Designing a minibinder for a bacterial DUF4258 domain-containing protein

The target is a bacterial DUF4258 domain-containing protein.

Target sequence: MKAPKLGRQELLNRVSLALTTGEYRILPHARQRCSERDVSLPDIEVVLEQGHHVPRRDRYDERLFNWSYCFEGQSVDGMPLRVIVAFEGWMLVVTVVRLGGGLEG

Starting minibinder sequence: SVPITKDQFLDMILDFLYSGDFSALILSEEQFEEGAEAISNLLKEAGASTEEEINAKLREYLKKIPNMSDEEFREFIKKVLQ

Folding the sequences together gives this model.
């Protein structure tokens, strides 16, 4: 049976708590993407804190048997970003995508 | 040599689950060998052979390992590698 999808309020509460406590982990491949595209930790945090949830891009990941949740917003310097998070007890940043500037971030 | 840390081992499990490879990990050869052998032994002990069984077992450890102290983690790895 699939893991249950978090409701919007619980999702936002978990994201806010993770940002306040620092209890989150950026996965190795997401860290590599950030390094390649000059996306910093503050950029990710601003998007999660001040951006918006994009429910239509939430997905059940069949490799993980768990849900991922999509947030979009602007980085510190106004760069549009998409940040995908999941929860394995703590918040995981699974993917970071640089939008808008082109086809390749 | 420096043994694999709890955080490094968690990253290894997460990379296995989320990426299916270890190319983004930053580990010494000795740390990688220790972690890879431990993961292999855990799966063998569980009899996990299908992708679904493997992923479920690894997610189980993602819940357990963060609750271990560093000392408990070292004891856990030692037992797994026996």
């Amino acid at each position: 049976m699939k893991a249950p999808k978090l409701g919007r309020q619980e999702l936002l509460n978990r994201v806010s708590l993770a940002l306040t406590t620092g209890e989150y982990r950026i996965l190795p491949h997401a860290r590599q993407r950030c390094s390649e595209r000059d996306v910093s930790l503050p950029d990710i945090e601003v998007v999660l804190e001040q951006g918006h949830h994009v429910p239509r891009r939430d997905r059940y990941d069949e490799r993980l048997f768990n849900w991922s949740y999509c947030f979009e917003g602007q980085s510190v310097d106004g760069m549009p970003l998409r940040v995908i998070v999941a929860f394995e007890g703590w918040m995981l940043v699974v993917t970071v995508v640089r939008l808008g500037g082109g086809l390749e971030g | 040599s420096v043994p694999i840390t709890k955080d490094q081992f968690l990253d290894m499990i997460l990379d296995f689950l989320y990426s299916g490879d270890f190319s983004a990990l930053i580990l010494s050869e000795e740390q990688f060998e220790e972690g890879a052998e431990a993961i292999s032994n855990l799966l063998k002990e569980a009899g996990a052979s299908t992708e679904e069984e493997i992923n479920a077992k690894l997610r189980e450890y993602l819940k357990k390992i963060p609750n271990m102290s560093d000392e408990e983690f070292r004891e856990f790895i030692k037992k797994v590698l026996q």

All structures and binding effects described here are computed, not measured.

The first variant, Y18A, is expected to reduce affinity relative to the starting design. Y18, in the binder's first helix, rests against target L27, L64, L92 and V94 and hydrogen-bonds to target E88. Alanine has neither the ring to cover this hydrophobic patch nor the hydroxyl for the bond, which probably explains why the variant cannot be placed reliably on the target. The starting design remains the current lead.

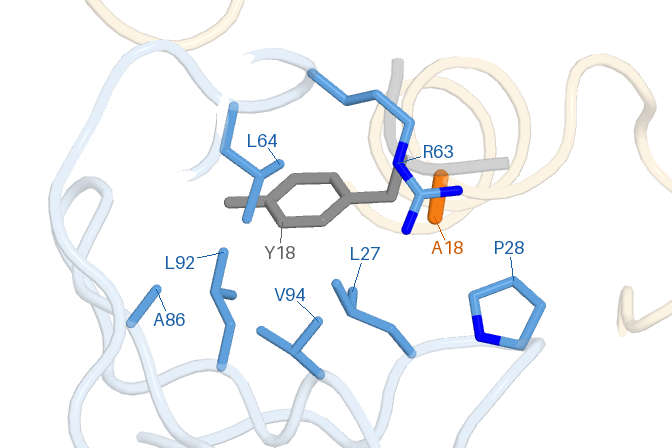
Y18A near target L27, L64, L92 and V94, with the old side chain in gray, the new one in orange and target residues in blue. Here and below, any dashes link polar atoms that lie close in one sampled model; some don't hold up in repeat predictions, and the text doesn't count them.

Combining D7E with L17I also lowers the predicted affinity. In the first helix, D7 forms a salt bridge with target R25, and L17 makes a backbone hydrogen bond to target R63. The swaps look mild, but glutamate carries its charge farther out, and isoleucine branches close to the backbone, which suits a helix less well. No dependable pose emerges, so neither swap can be singled out, and both are dropped.

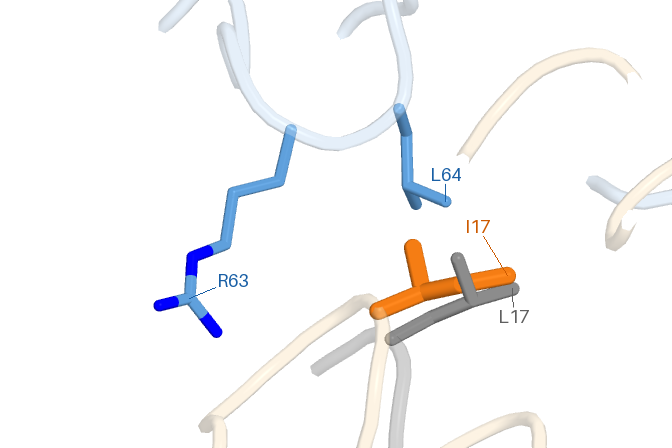
L17I beside target R63 and L64.

D15P is expected to weaken binding. Binder D15 lies against target P28 from within the first helix. Proline lacks the amide hydrogen that a helix needs, so it may distort the segment carrying several interface residues. The variant's position on the target is uncertain, and the current lead is unchanged.

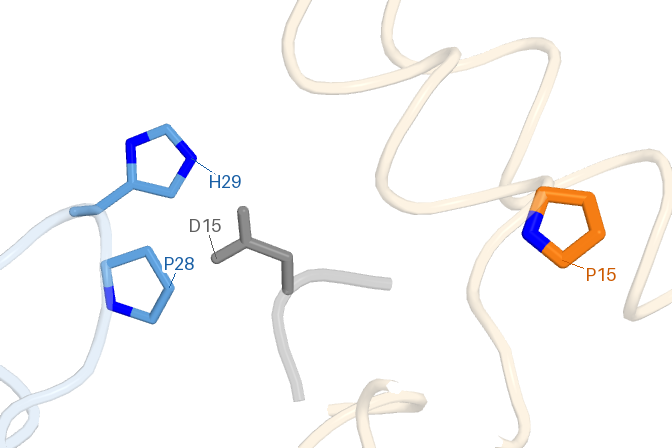
D15P near target P28 and H29, with the variant laid onto the earlier design's pose.

A loss of affinity is predicted for L10Q together with L25I. Binder L10, in the first helix, only grazes target R25, while L25, in the following loop, leans on target P28. One swap makes a hydrophobic position polar and the other reshapes a contact. Either could be responsible, as the model gives no trustworthy complex to inspect, and neither is kept.

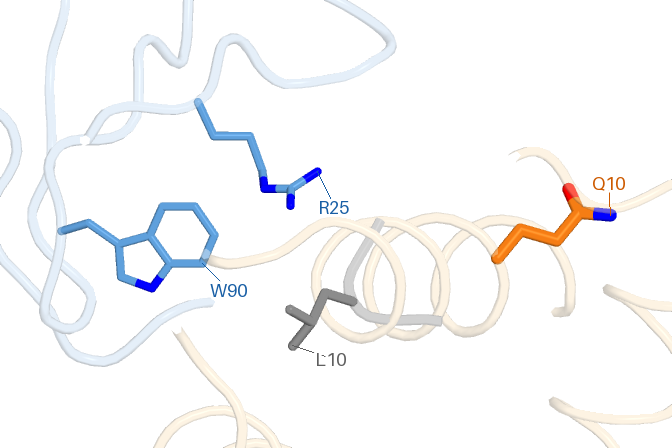
L10Q near target R25 and W90, with the variant laid onto the earlier design's pose.

The pair D15S and S19F is expected to enhance affinity greatly. At the end of the binder's first helix, S19 touched only target H29, whereas F19 reaches both H29 and V94. S15 draws back from target P28, just brushing it and H29. The phenyl ring plausibly extends the hydrophobic contact beside binder Y18, and the serine may give it room, although their contributions cannot be separated. This variant becomes the current lead.

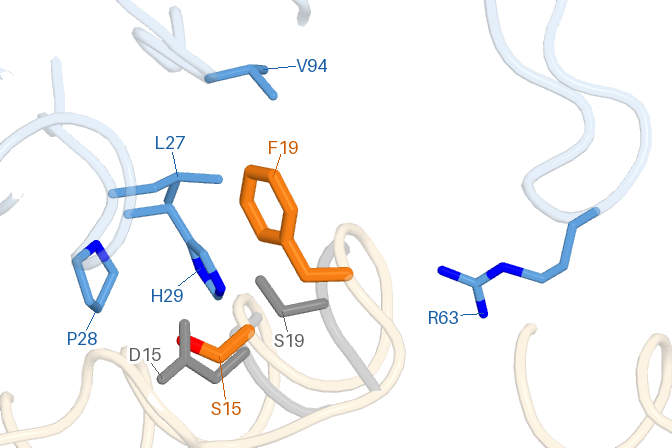
S19F and D15S with target L27, P28, H29 and V94.

N55I brings a further predicted gain in affinity. In the binder's third helix, N55 hydrogen-bonded to the backbone of target R63. Isoleucine gives up that bond and nestles against R63 and L64. Binder F19 also gains contact with target L27 and binder L62 with target E88, while the Y18 ring eases away from E88. Nonpolar contact with L64 and the hydrocarbon stem of R63 seems worth more here than the bond. The current lead now carries D15S, S19F and I55 in place of N55.

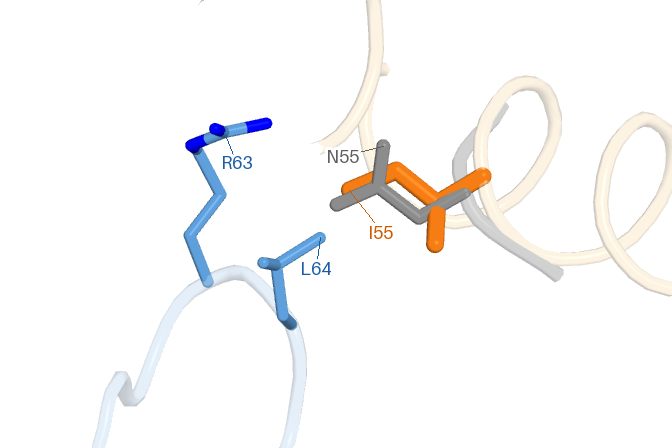
N55I against target R63 and L64.

With L17M and R59Y, affinity is expected to fall. M17 keeps the leucine's backbone bond to target R63 and its contact with L64. In the third helix, Y59 preserves the arginine's contacts with target L64 and E88, including the bond to the L64 backbone, but replaces the salt bridge to E88 with a hydrogen bond. Binder Y18 loses a hydrogen bond to target N66, and binder L62 leaves E88. The missing charge pair is a plausible cause, though two swaps are in play. Neither is adopted.

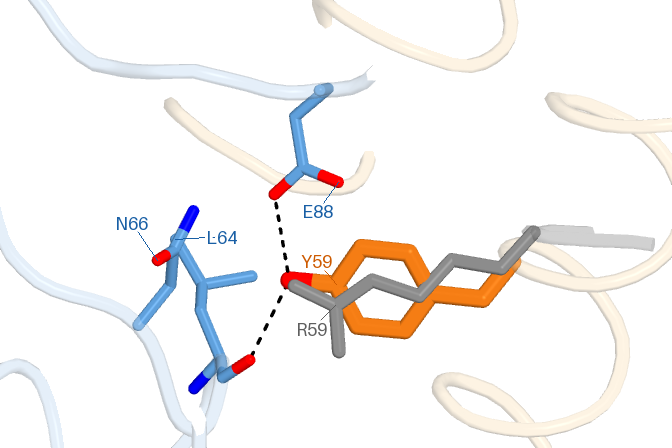
R59Y with target L64, N66 and E88.

L10Y with E51T is predicted to reduce affinity sharply. In the current lead, L10 touches target R25 and W90, and E51, in the third helix, forms a salt bridge with target R63. Y10 keeps only R25, and the short, neutral T51 barely reaches R63 and F65. Binder P66 also loses W90. New contacts from binder Y18 to R63 and E88 apparently cannot offset these losses, so the pair is set aside.

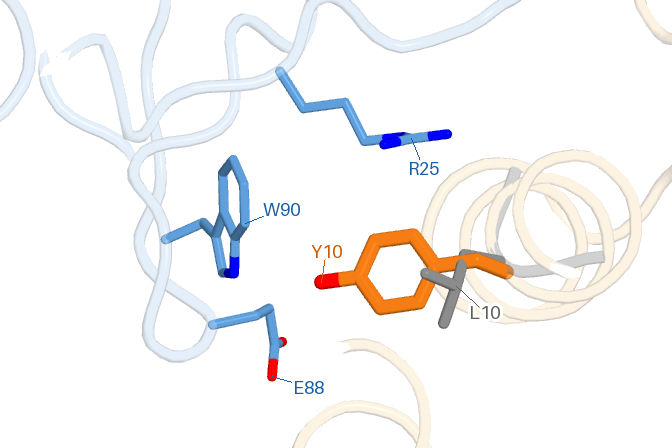
L10Y near target R25, E88 and W90.

R59T alone causes a large drop in predicted affinity. Threonine is too short to replace the arginine's bond to the backbone of target L64, has no charge to pair with target E88, and only skims that residue. Binder Y18 loses its hydrogen bonds to target N66 and E88, and binder L62 loses E88 too. R59 therefore seems to support its neighbors' contacts as well as making its own, and it stays.

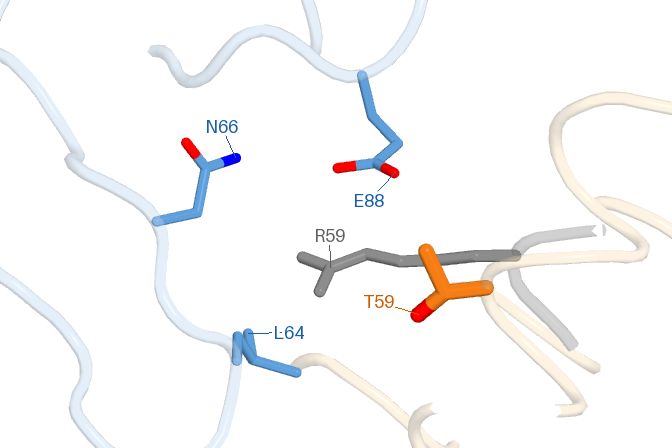
R59T near target L64, N66 and E88.

Much weaker binding is expected from L17W. Tryptophan retains the backbone bond to target R63 and the contact with L64, but the surroundings shift. Binder L10 loses target W90, Y18 its bond to N66, and E51 its close fit against R63. Binder E51 and I55 now meet target F65, and E52 bonds to the backbone of target M1. The bulky ring may push the interface into a poorer arrangement, and L17 is retained.

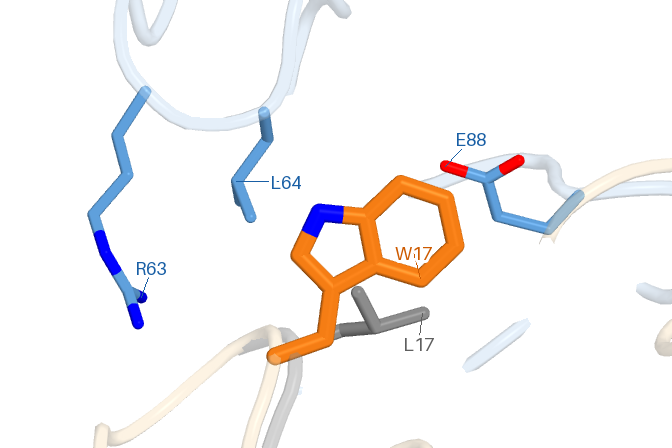
L17W near target R63, L64 and E88.

Y18W plus E51V is expected to reduce affinity substantially. W18 covers the same target residues as the tyrosine (L27, L64, A86, L92 and V94) but makes no hydrogen bond to N66 or E88. V51 still touches target R63 but cannot form the salt bridge, and binder L10 slips off target R25. Both swaps keep nonpolar contact while giving up polar partners, which suggests that coverage alone is insufficient. The current lead stands.

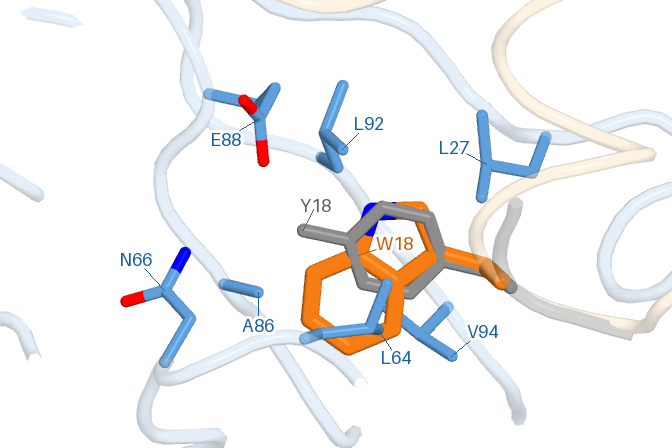
Y18W among target L27, L64, N66, A86, E88, L92 and V94.

Predicted affinity falls steeply with L14V and A24Y. In the first helix, V14 still meets target L27 and L92, and in the loop Y24 meets target P28, H29 and Q32, as the alanine did. These unchanged partners do not explain the result. Elsewhere, binder L10 loses target W90 and F19 loses L27, while Y18 gains contact with E88, so the altered side-chain sizes may shift how the helix sits. Both swaps are discarded.

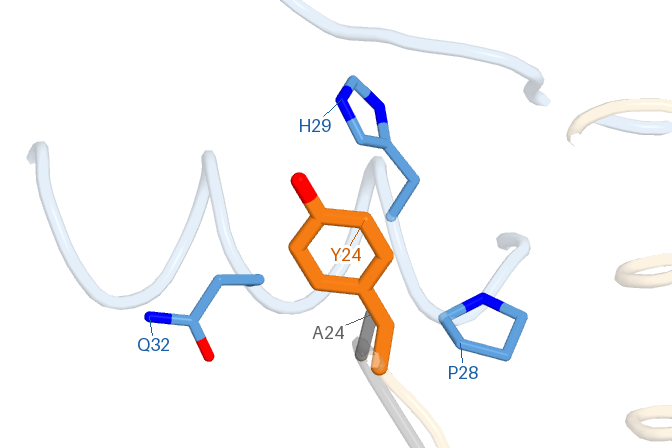
A24Y beside target P28, H29 and Q32.

L10D is expected to cost a great deal of affinity. Binder L10 lies against target R25 and W90. An aspartate might seem a good partner for the arginine, but it is short and charged, and probably a poor substitute for leucine beside a tryptophan ring. The model finds no convincing binding arrangement, and L10 stays.

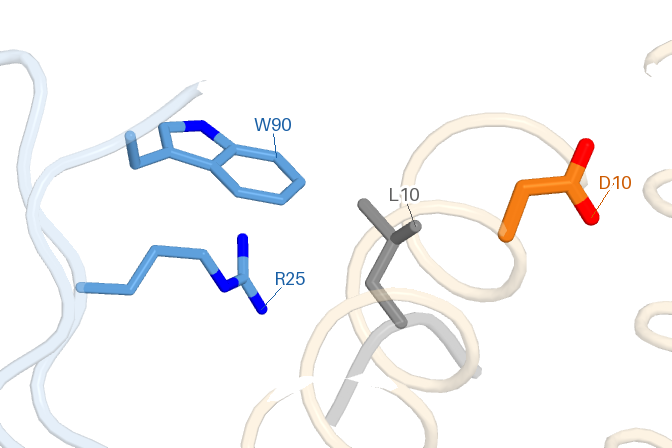
L10D near target R25 and W90, with the variant laid onto the earlier design's pose.

Together, I55Y and R59A strongly reduce predicted affinity. Y55 keeps the isoleucine's contacts with target R63 and L64 and adds a hydrogen bond to R63, but A59 has no lasting contact with the target. As with R59T, binder Y18 loses its bonds to target N66 and E88, and here binder L10 also loses W90. The resemblance points to the missing arginine, although Y55 is not tested alone. The pair is not carried forward.

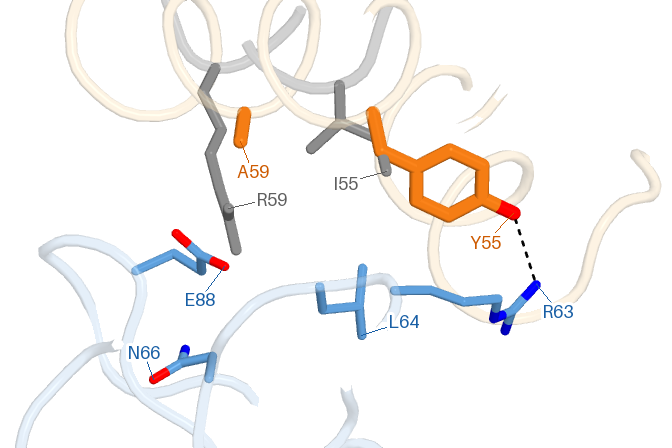
I55Y and R59A with target R63, L64, N66 and E88.

For Y18I with E51L, the expected loss of affinity is large. I18 reaches target L27, L64 and V94 but gives up A86, L92 and the tyrosine's hydrogen bonds. L51 loses the salt bridge and has no stable target partner. Binder F19, A24 and I55 also lose target L27, Q32 and L64, respectively, though binder F16 gains a backbone bond to R63. The interface appears to loosen broadly, and the current lead is kept.

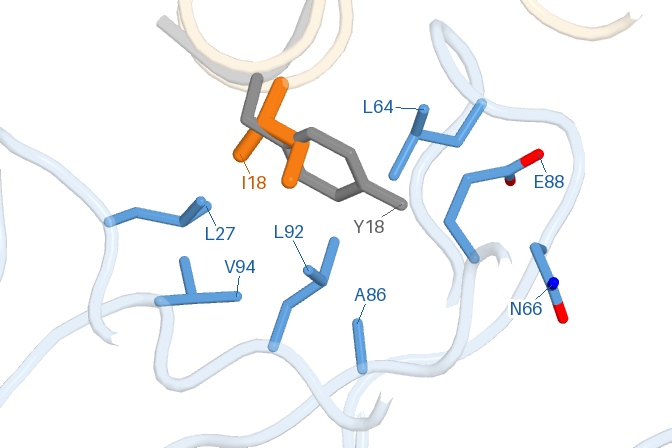
Y18I among target L27, L64, A86, L92 and V94.

D11W paired with R59Y is expected to reduce affinity severely. Binder D11, in the first helix, forms salt bridges with target R25 and R31 and touches P28, while binder R59 pairs with target E88. Neutral aromatic rings remove charge pairing from both helices at once, a likely reason that the variant has no reliable pose. Neither swap is retained.

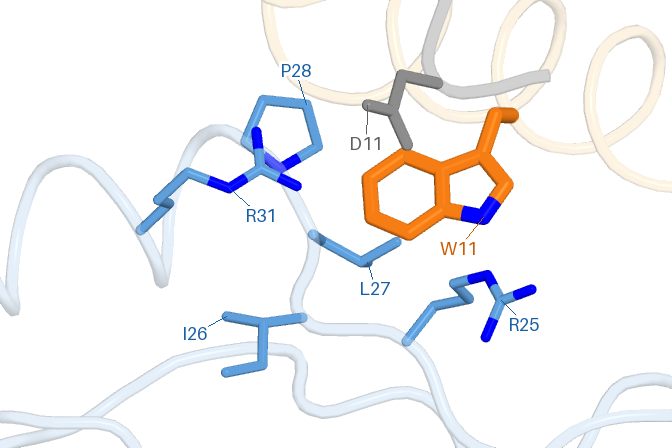
D11W near target R25, L27, P28 and R31.

The double swap A24S and I55S leaves predicted affinity far lower. S24 stays against target P28 and H29 and hydrogen-bonds to Q32, but S55 makes only glancing contact with target R63, L64 and F65. Binder E51 loses its salt bridge to R63, L10 loses W90 and F19 loses L27, while Y18 gains contact with E88. The result fits a preference for hydrophobic bulk at position 55, without clearing S24. The current lead holds.

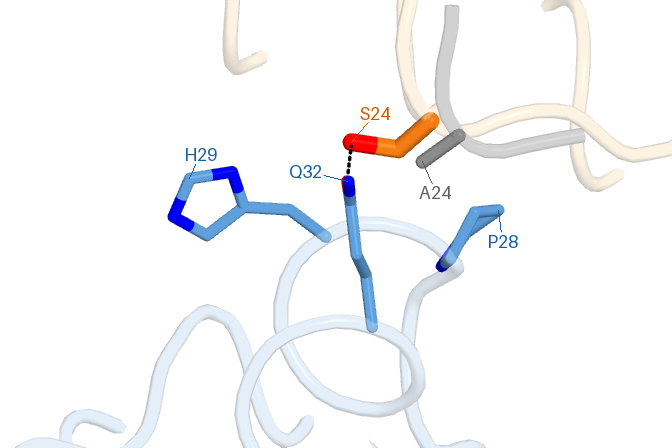
A24S beside target P28, H29 and Q32.

On its own, R59Y is expected to reduce affinity greatly. Tyrosine again bonds to the backbone of target L64 and exchanges the E88 salt bridge for a hydrogen bond, while binder Y18 loses target N66 and L62 loses E88. Long reach and hydrogen bonding thus seem unable to replace the positive charge, and R59 stays. The loss was smaller with L17M present, a difference the contacts do not explain.

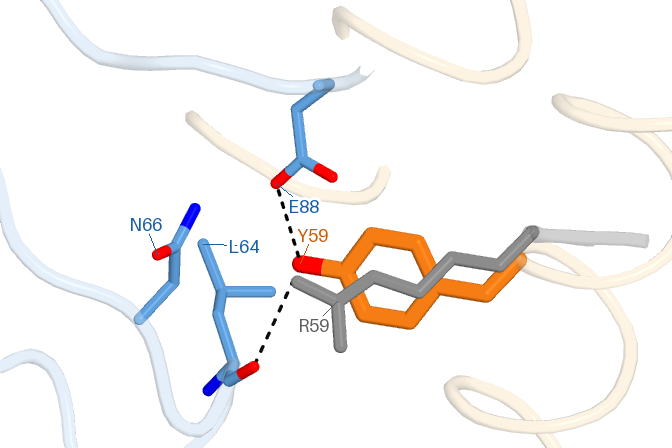
R59Y as a single swap, with target L64, N66 and E88.

S15Y produces a large predicted loss of affinity. Binder S15 only brushes target P28, whereas tyrosine presses against P28 and H29. The added contact does not account for the loss, though a large ring may crowd the start of this target helix. Serine is kept.

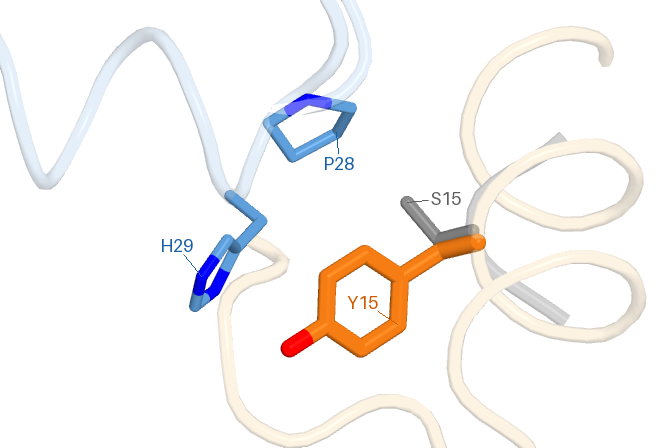
S15Y against target P28 and H29.

The best design overall carries D15S, S19F and N55I. Its interface is modelled with confidence, and it is expected to bind far more strongly than the starting design.

Final sequence: SVPITKDQFLDMILSFLYFGDFSALILSEEQFEEGAEAISNLLKEAGASTEEEIIAKLREYLKKIPNMSDEEFREFIKKVLQ

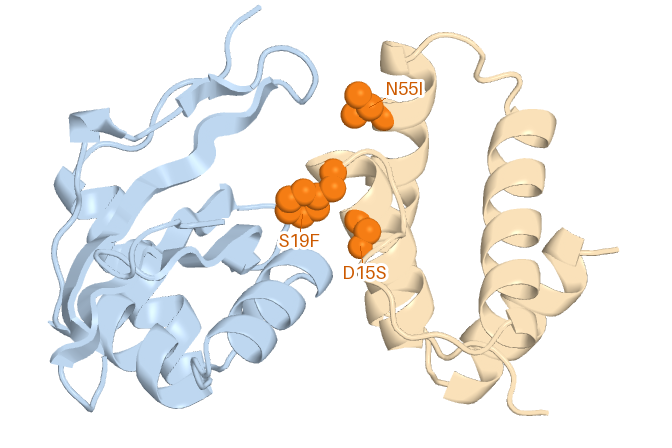
The final complex, with the target in pale blue, the binder in pale orange and the side chains that differ from the start as orange spheres.

The predictions favor a binder that covers the target's hydrophobic patch of L27, L64, A86, L92 and V94. Tyrosine at binder position 18 does this while hydrogen-bonding to target N66 and E88, flanked by leucines at 14 and 17 and phenylalanine at 19. Position 55 favors a hydrophobic side chain such as isoleucine against target R63 and L64, and position 10 favors leucine beside R25 and W90.

Around this core, the favored design matches the target's charges. Binder R59, which pairs with target E88, has the clearest support. Binder D7 and D11 facing R25, D11 also facing R31, and E51 facing R63 look useful too, though they were changed only alongside other swaps. Near target P28 and H29, the best design keeps small residues at 15 and 24. The predictions argue against proline or a large ring at 15, tryptophan at 17, aspartate at 10, and giving up either the tyrosine at 18 or the arginine at 59.